The starting design is a nanobody (VHH) that sits against a largely helical face of its target, an Ltp family lipoprotein from Bacillota. All structures and binding effects described here are computed predictions, not experimental findings.

Target sequence: MQEKALHDDSVSVEYINALIKGIEYAKEMNMSKQRVYDQLSSDYGEQFSQDAAAWAVAHMSDIDWNANALAKAKFYRDDMHMSNNRVYQQLTSDYGERFTKEEADYAMAHIDSAD

Starting design: EVQLVESGGGLVQPGGSLRLSCAASGRTLSDLVNAWYRQAPGKGRELVAGIVPDGITAYADSVKGRFTISRDNAKNTLYLQMNSLRPEDTAVYYCVAVDLSSYSSSSLPRKDFIYWGQGTLVTVSS

In silico complex, binder last:
């Protein structure tokens, strides 16, 4: 719901572009929420403003971040042949996937599921 | 699956107005990012206006103040009201919807979450 009585509540199309690109990263590359923000705002990434990247990620609450963590966990275990402990480290590391503890815990609990 | 059908394009004189419509089926537009893109002859596609589920709108600088994006949720229809039209607004206009949700992770190509209409031609000429 827009707040039309107080000020101009439109945003730059940069914000919509950041949102669409963020959705692409989350759905195509199974990124964590934090990695999407990093990729959108980084000087070596998409170079959206920090405001646009933050706004974009705030509008991505319907992405299933647990499912992304699970997809990444299966990749690291099955394709990269990592132990469960190393998969967990890769999921949560600041230099890895940057999933939350809750998301990584979900991934490891479901890693043997068909889904 | 989302189907998007645009209408309302045509020939109009500079300074005139047109209202584009985009009827959607398969999904509720208010659950999606909705946008209008345009492609002028010999140019790439350009995001013109967008509206997100919470109602925040966005406009390209070139159309701000002249174009208004809106959505009628009862009719599941997206609109673009175009006022003070200029020859440089001549383009094919596309309705676009982007699915923000994830139902399960997939390793398949991701184009299934961005849906495009077939476009409607707007010509602004005296």
């Amino acid at each position: 719901m827009q707040e039309k009585a107080l000020h101009d509540d439109s945003v730059s199309v940069e914000y919509i572009n950041a949102l669409i690109k963020g959705i692409e990263y989350a759905k195509e590359m199974n990124m964590s929420k934090q990695r999407v923000y990093d990729q959108l705002s980084s000087d070596y990434g998409e170079q959206f403003s920090q405001d646009a990247a933050a706004w974009a990620v705030a509008h991505m609450s319907d992405i299933d971040w647990n499912a992304n963590a699970l997809a990444k966990a299966k990749f690291y275990r099955d394709d990269m042949h990592m132990s469960n402990n190393r998969v967990y480290q890769q999921l949560t590391s600041d230099y890895g996937e940057r999933f939350t503890k809750e998301e990584a815990d979900y991934a490891m609990a479901h890693i043997d599921s068909a889904d | 699956e989302v189907q998007l059908v645009e209408s309302g394009g045509g020939l109009v004189q500079p300074g005139g107005s047109l209202r584009l419509s985009c009827a959607a089926s398969g999904r509720t537009l208010s659950d999606l990012v909705n946008a209008w893109y345009r492609q002028a002859p010999g140019k790439g596609r350009e995001l013109v206006a967008g509206i997100v589920p919470d109602g925040i709108t966005a406009y390209a600088d070139s159309v701000k103040g002249r174009f208004t994006i809106s959505r009628d949720n009862a009719k599941n229809t997206l609109y673009l009201q175009m006022n003070s039209l200029r020859p440089e607004d001549t383009a094919v206009y596309y309705c676009v919807a982007v699915d923000l949700s994830s139902y399960s992770s997939s390793s398949l190509p991701r184009k299934d979450f961005i849906y495009w209409g077939q476009g409607t031609l707007v010509t602004v000429s005296s």

Residues are numbered sequentially along each chain, not by an antibody scheme. The binder's CDR2 runs beside the target loop at Ser10 and Val11 and, with framework residues Leu47 and Ala60, covers target Val13, Ile16 and Trp55. CDR3 lies across the target helix from Leu19 to Glu28 and reaches the loop from Asp62 to Asp64. Each mutant is made from, and compared with, the best design so far, called the parent sequence.

## Mutant 1: I114K

Ile114, in the binder's CDR3, rests against target Glu24. Binding-wise, the I114K mutant is predicted to be greatly improved. Lys114 forms a salt bridge with Glu24, and the gain probably comes from giving that carboxylate a charged partner in place of a hydrocarbon. I114K is carried forward.

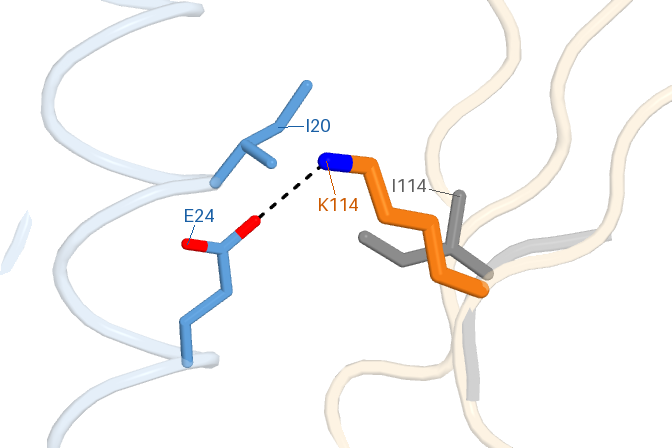
I114K beside target Ile20 and Glu24, with the old side chain gray, the new one orange and target residues blue. The close-ups each come from a single predicted structure, whose polar contacts are dashed; the text counts only contacts that most of the models share.

## Mutant 2: T57R/S102D

Binder Thr57, in CDR2, pairs its backbone with that of target Val11. Ser102, in CDR3, does likewise with target Asp62, touches Ile63 and Asp64, and hydrogen-bonds to the Asp64 backbone. T57R/S102D is flagged in the prediction as probably much tighter than the parent sequence.

The new residues keep those contacts, and Asp102 adds a salt bridge to target Lys27. Binder Tyr59 gains a backbone hydrogen bond with target Val13 and binder Tyr103 engages target Asp62, while binder Lys64 loses a salt bridge to target Asp8. The new charge pair is a plausible contributor, though this mutant cannot separate the two mutations. Both are carried forward.

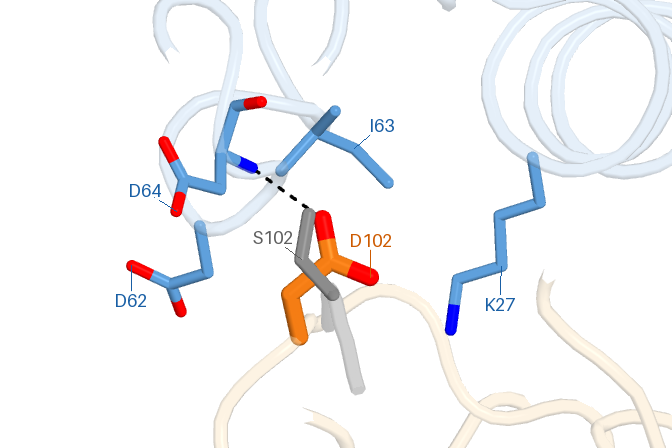
S102D with target Lys27, Asp62, Ile63 and Asp64.

## Mutant 3: Y59W

Binder Tyr59, in CDR2, leans on target Ser10 and makes backbone hydrogen bonds with Val11 and Val13. In a word, the prediction for Y59W is worse. Trp59 keeps only the Ser10 contact, and binder Asp102 loses its salt bridge. The larger ring may shift how the binder sits. The parent sequence stays.

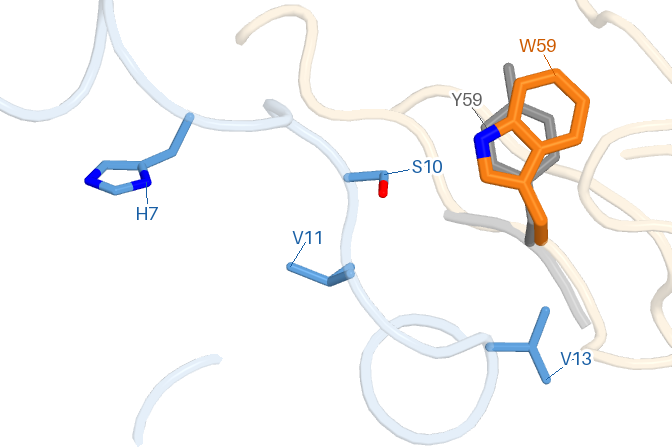
Y59W with target His7, Ser10, Val11 and Val13.

## Mutant 4: D102S

This reversion replaces binder Asp102, which bridges to target Lys27 and lies along the Asp62 to Asp64 loop. For the D102S mutant, predicted affinity falls relative to the parent sequence.

Serine keeps the loop contacts but not the salt bridge, and binder Tyr103 and Arg110 also lose contacts. Because Arg57 is still present, this isolates a benefit from Asp102, probably through its charge. The share due to Arg57 remains unclear. Asp102 is retained.

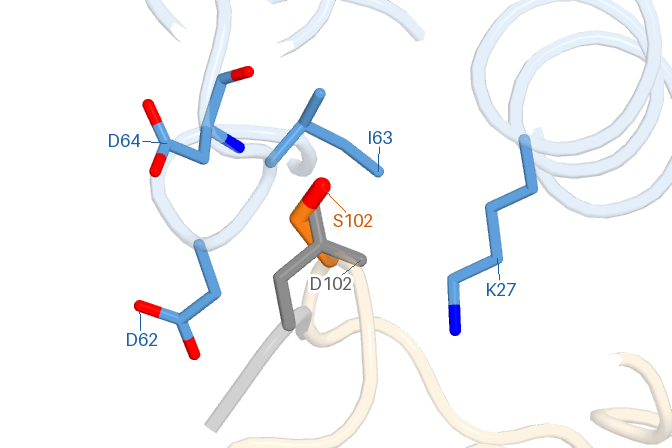
D102S with target Lys27, Asp62, Ile63 and Asp64.

## Mutant 5: V98P/D102N

In the binder's CDR3, Val98 sits against target Ile20 and Ile23, and Asp102 pairs with target Lys27. The computed consequence of V98P/D102N is that binding worsens sharply. No reliable pose emerges, so new contacts cannot be read. Proline may distort the base of CDR3, and asparagine lacks the charge for a salt bridge, but neither can be singled out. Neither is kept.

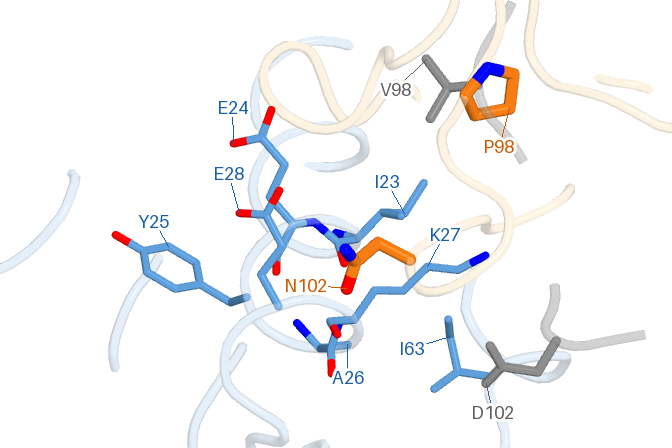
V98P/D102N laid onto the parent's pose, with target Ile23 through Glu28 and Ile63.

## Mutant 6: Y59D

A small acidic residue replaces binder Tyr59, which contacts target Ser10, Val11 and Val13. Binding-wise, the Y59D mutant is predicted to be essentially unchanged.

Asp59 only grazes Val11 and Val13, while binder Ile56 picks up the contact with Ser10. The ring and backbone hydrogen bonds at this position thus seem dispensable, suggesting that tryptophan's problem is its bulk. The parent sequence keeps Tyr59.

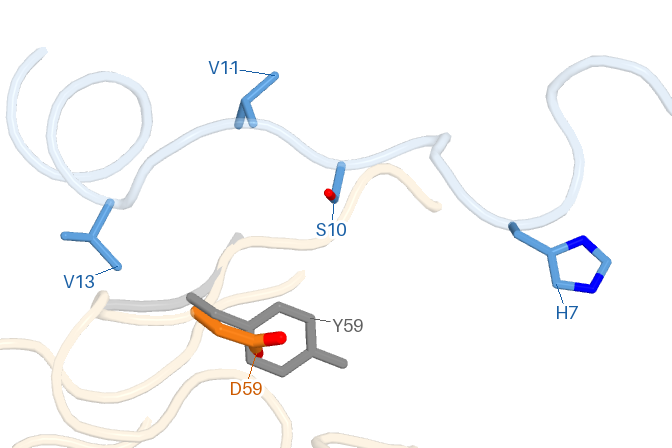
Y59D with target His7, Ser10, Val11 and Val13.

## Mutant 7: R110G

Binder Arg110, in CDR3, lies against target Lys27 and hydrogen-bonds to Asn68 and the backbone of Ala26. The prediction flags R110G as probably looser than the parent sequence. Gly110 makes no lasting contact with the target, and binder Tyr103 loses its hydrogen bond to target Asp62. Arginine's reach and hydrogen-bond donors probably help anchor the loop. The mutation is dropped.

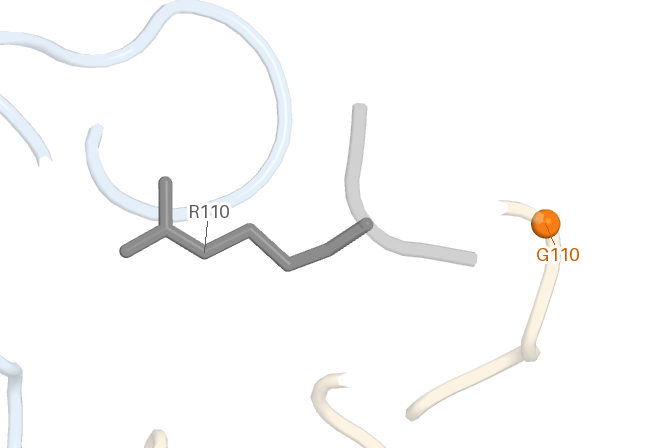
R110G with the parent laid onto the new pose and no target residue near enough to draw.

## Mutant 8: F113I

Binder Phe113, in CDR3, spreads over target Ile23, Glu24, Lys27 and Glu28. Summed up briefly, the prediction for F113I is much worse. Ile113 no longer reaches Glu28, and binder Val98 loses touch with target Ile23. A flat ring probably covers this stretch of helix better than a smaller, branched side chain. Phe113 stays.

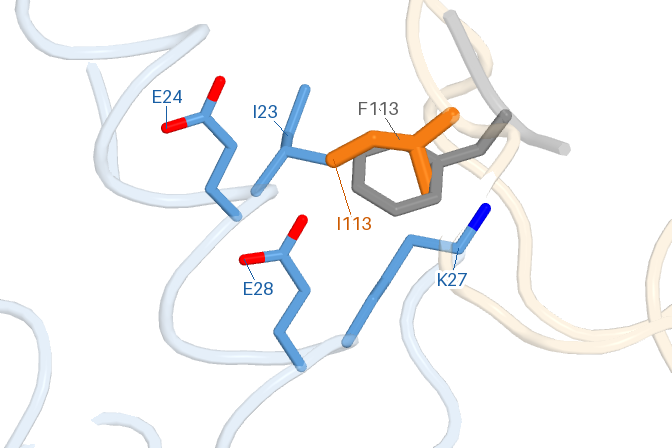
F113I with target Ile23, Glu24, Lys27 and Glu28.

## Mutant 9: V98I

This mutation adds one carbon to binder Val98, which nestles against target Ile20 and Ile23. For the V98I mutant, modelled affinity falls steeply relative to the parent sequence. Ile98 touches only Ile20, and binder Asp102 loses its salt bridge. The site appears closely fitted, so that even a little extra hydrophobic bulk may displace CDR3. Val98 stays.

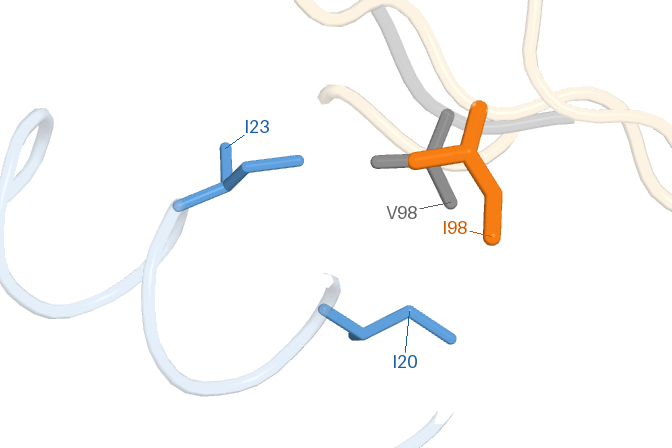
V98I with target Ile20 and Ile23.

## Mutant 10: R110N

A shorter, neutral polar residue replaces binder Arg110, which reaches target Ala26, Lys27 and Asn68. The expected consequence of R110N is that binding worsens. Asn110 finds no stable partner on the target, and the salt bridge from binder Asp102 disappears. Hydrogen-bonding ability seems insufficient here without arginine's length or charge. The mutation is not kept.

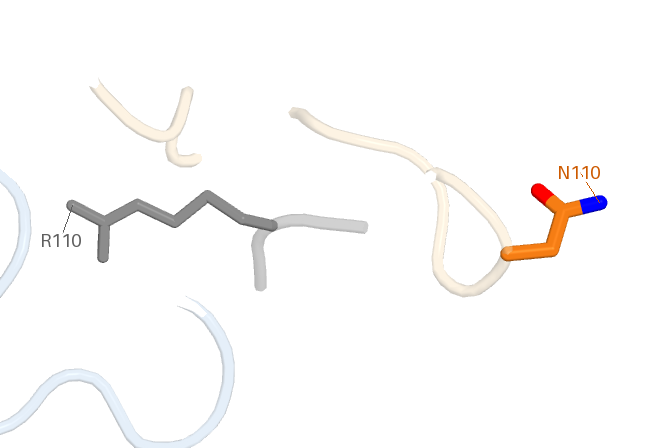
R110N with the parent laid onto the new pose and no target residue near enough to draw.

## Mutant 11: V98K

Lysine replaces binder Val98 opposite target Ile20 and Ile23. Binding-wise, the V98K mutant is predicted to be severely impaired. The binder cannot be placed with confidence, so any explanation rests on chemistry alone: a long, charged side chain probably suits this snug hydrophobic site in neither size nor polarity. The parent sequence stays.

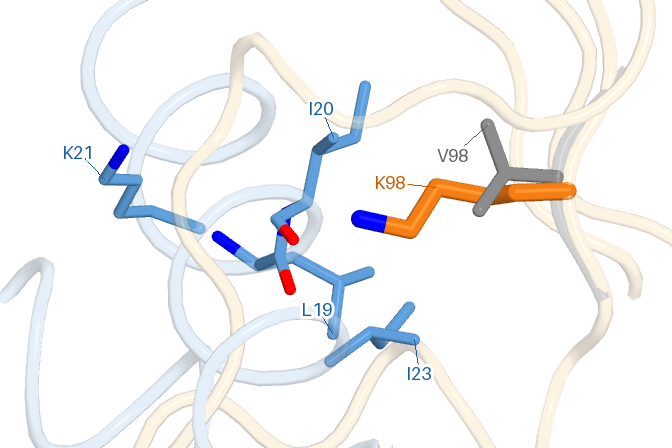
V98K laid onto the parent's pose, with target Leu19, Ile20, Lys21 and Ile23.

## Mutant 12: R110P

Proline takes the place of binder Arg110 beside target Ala26, Lys27 and Asn68. R110P is flagged in the prediction as probably far looser than the parent sequence.

Pro110 still touches Lys27, but the hydrogen bonds are gone, and binder Ser101, Asp102 and Tyr103 lose interactions too. The penalty exceeds that of glycine or asparagine, perhaps because proline also constrains the CDR3 backbone. Arg110 stays.

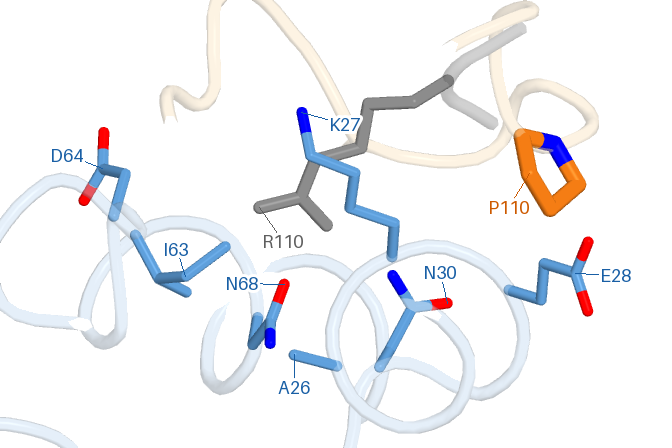
R110P with target residues including Ala26, Lys27 and Asn68.

## Mutant 13: K114R

Binder Lys114 forms a salt bridge with target Glu24, and arginine carries the same charge. In a word, K114R is predicted to be worse. Arg114 still bridges to Glu24, so the local contacts do not explain the result. Farther away, binder Asp102 loses its salt bridge and Tyr103 its hydrogen bond, which may reflect a shift in CDR3. Lys114 is retained.

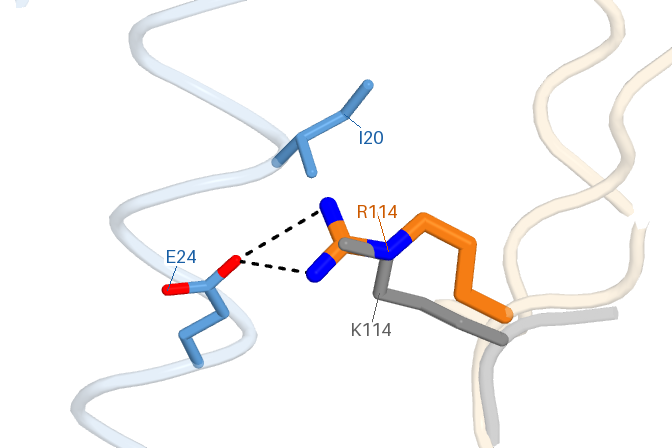
K114R with target Ile20 and Glu24.

## Mutant 14: F113L

Leucine replaces binder Phe113 over target Ile23, Glu24, Lys27 and Glu28. For the F113L mutant, computed affinity falls far below that of the parent sequence. As with isoleucine, the Glu28 contact is lost and binder Val98 parts from target Ile23. The agreement suggests that the ring's size and shape matter beyond its hydrophobicity. The mutation is dropped.

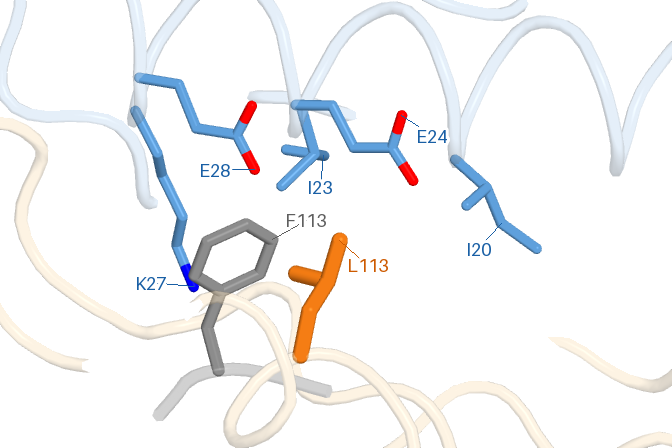
F113L with target Ile20, Ile23, Glu24, Lys27 and Glu28.

## Mutant 15: A58M

Binder Ala58, in CDR2, sits among target Val11, Val13 and Ile16. The predicted consequence of A58M is that binding worsens greatly.

Met58 additionally reaches target Ser12, Tyr15 and Trp55. However, binder Arg57 loses its backbone pairing with target Val11, and binder Val52 and Tyr59 lose contact with target Trp55 and Ser10, respectively. The longer side chain probably wedges CDR2 away from the surface. Ala58 stays.

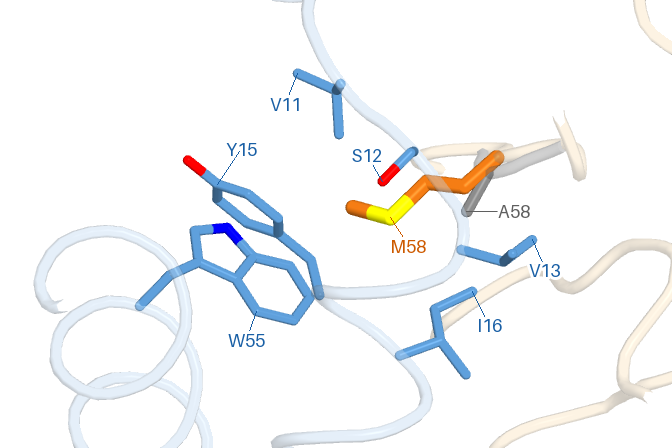
A58M with target Val11, Ser12, Val13, Tyr15, Ile16 and Trp55.

## Mutant 16: L100I/F113L

Binder Leu100, in CDR3, touches target Ile23, which Phe113 covers along with Glu24, Lys27 and Glu28. Binding-wise, the L100I/F113L mutant is modelled as strongly impaired. Ile100 still meets Ile23, but Leu113 retains only Glu24 and Lys27. F113L carries a large penalty by itself and could account for this one, leaving the effect of L100I unknown. Neither is kept.

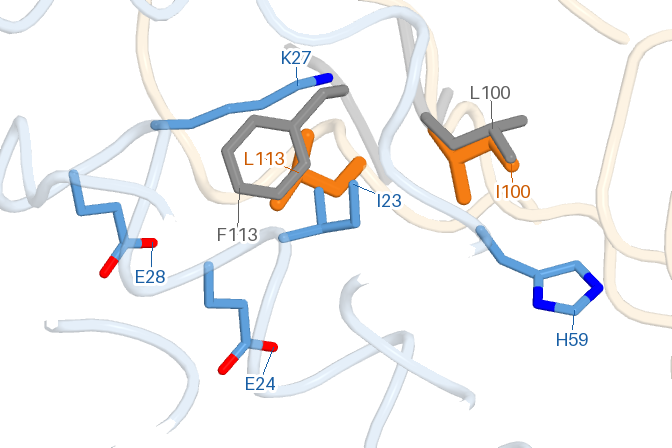
L100I/F113L with target Ile23, Glu24, Lys27, Glu28 and His59.

## Mutant 17: Y59D/R110A

Binder Tyr59 contacts target Ser10, Val11 and Val13, while binder Arg110 engages target Ala26, Lys27 and Asn68. The prediction flags Y59D/R110A as probably much looser than the parent sequence.

Asp59 merely brushes Val11 and Val13, and Ala110 scarcely reaches Lys27. Since Y59D alone is about neutral, losing arginine is the likelier cause, although weakening both loops together may add to the cost. Neither mutation is kept.

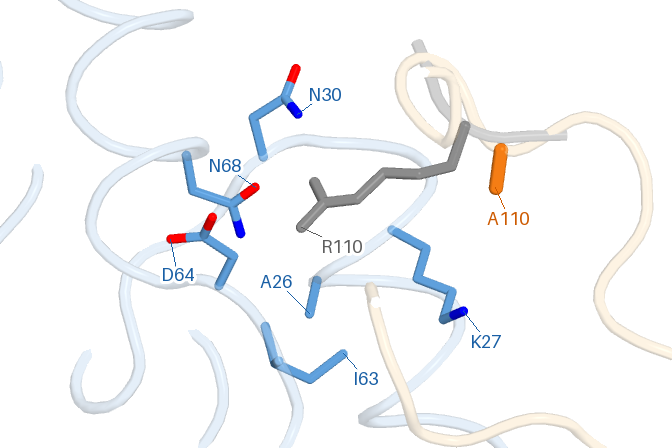
R110A with target residues including Ala26, Lys27 and Asn68.

## Mutant 18: V52F/Y59L

In the binder's CDR2, Val52 rests on target Trp55, and Tyr59 lies along target Ser10, Val11 and Val13. Put briefly, the prediction for V52F/Y59L is far worse. There is no dependable pose to inspect. Phenylalanine may crowd Trp55, but neither mutation is tested alone, so the cause is unresolved. The parent sequence stays.

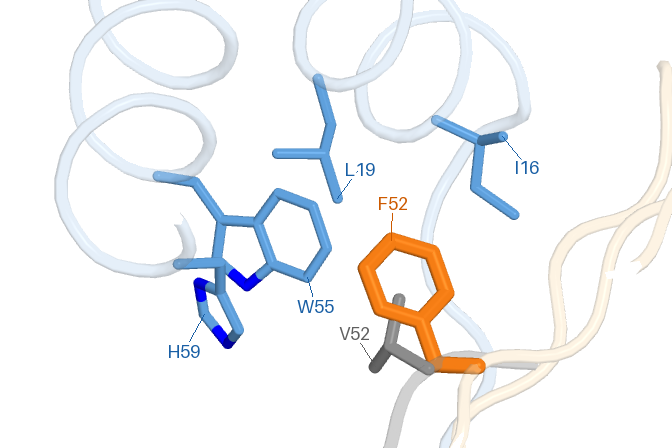
V52F with target Ile16, Leu19, Trp55 and His59.

## The resulting design and the target's preferences

The best design overall is T57R/S102D/I114K. It is predicted to bind much better than the starting design, with moderate confidence in the modelled interface.

Final design: EVQLVESGGGLVQPGGSLRLSCAASGRTLSDLVNAWYRQAPGKGRELVAGIVPDGIRAYADSVKGRFTISRDNAKNTLYLQMNSLRPEDTAVYYCVAVDLSDYSSSSLPRKDFKYWGQGTLVTVSS

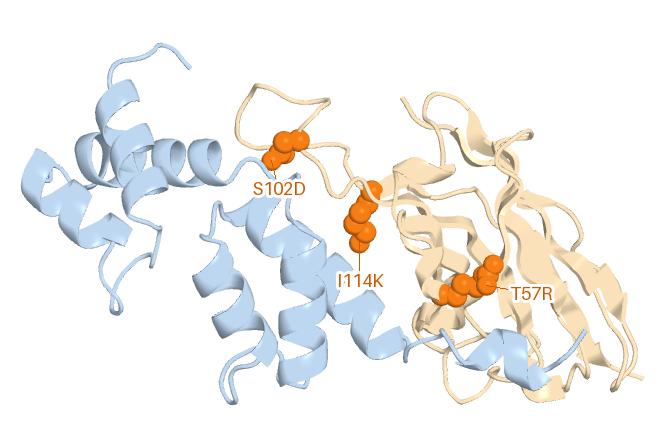
The final complex, with the target pale blue, the binder pale orange and the T57R/S102D/I114K side chains as orange spheres.

The predictions favor complementary charges along the target helix: binder Lys114 opposite target Glu24, and binder Asp102 opposite target Lys27. Charge is not the whole requirement, since arginine does less well than lysine at 114. They also favor the ring of binder Phe113 across that helix, compact Val98 against target Ile20 and Ile23, and long Arg110 reaching target Ala26 and Asn68.

In CDR2, they favor a small Ala58, which appears to let the neighboring backbone pair with target Val11. Binder Arg57 has no demonstrated benefit of its own, and position 59 tolerates aspartate in an otherwise unchanged parent sequence.

The changes to avoid, on these predictions, are added bulk at binder positions 58, 59 and 98, lysine at 98, aliphatic replacements for Phe113, and shorter residues at 110, especially proline. A larger side chain that touches more of the target can still lower predicted affinity when its neighbors lose their hold.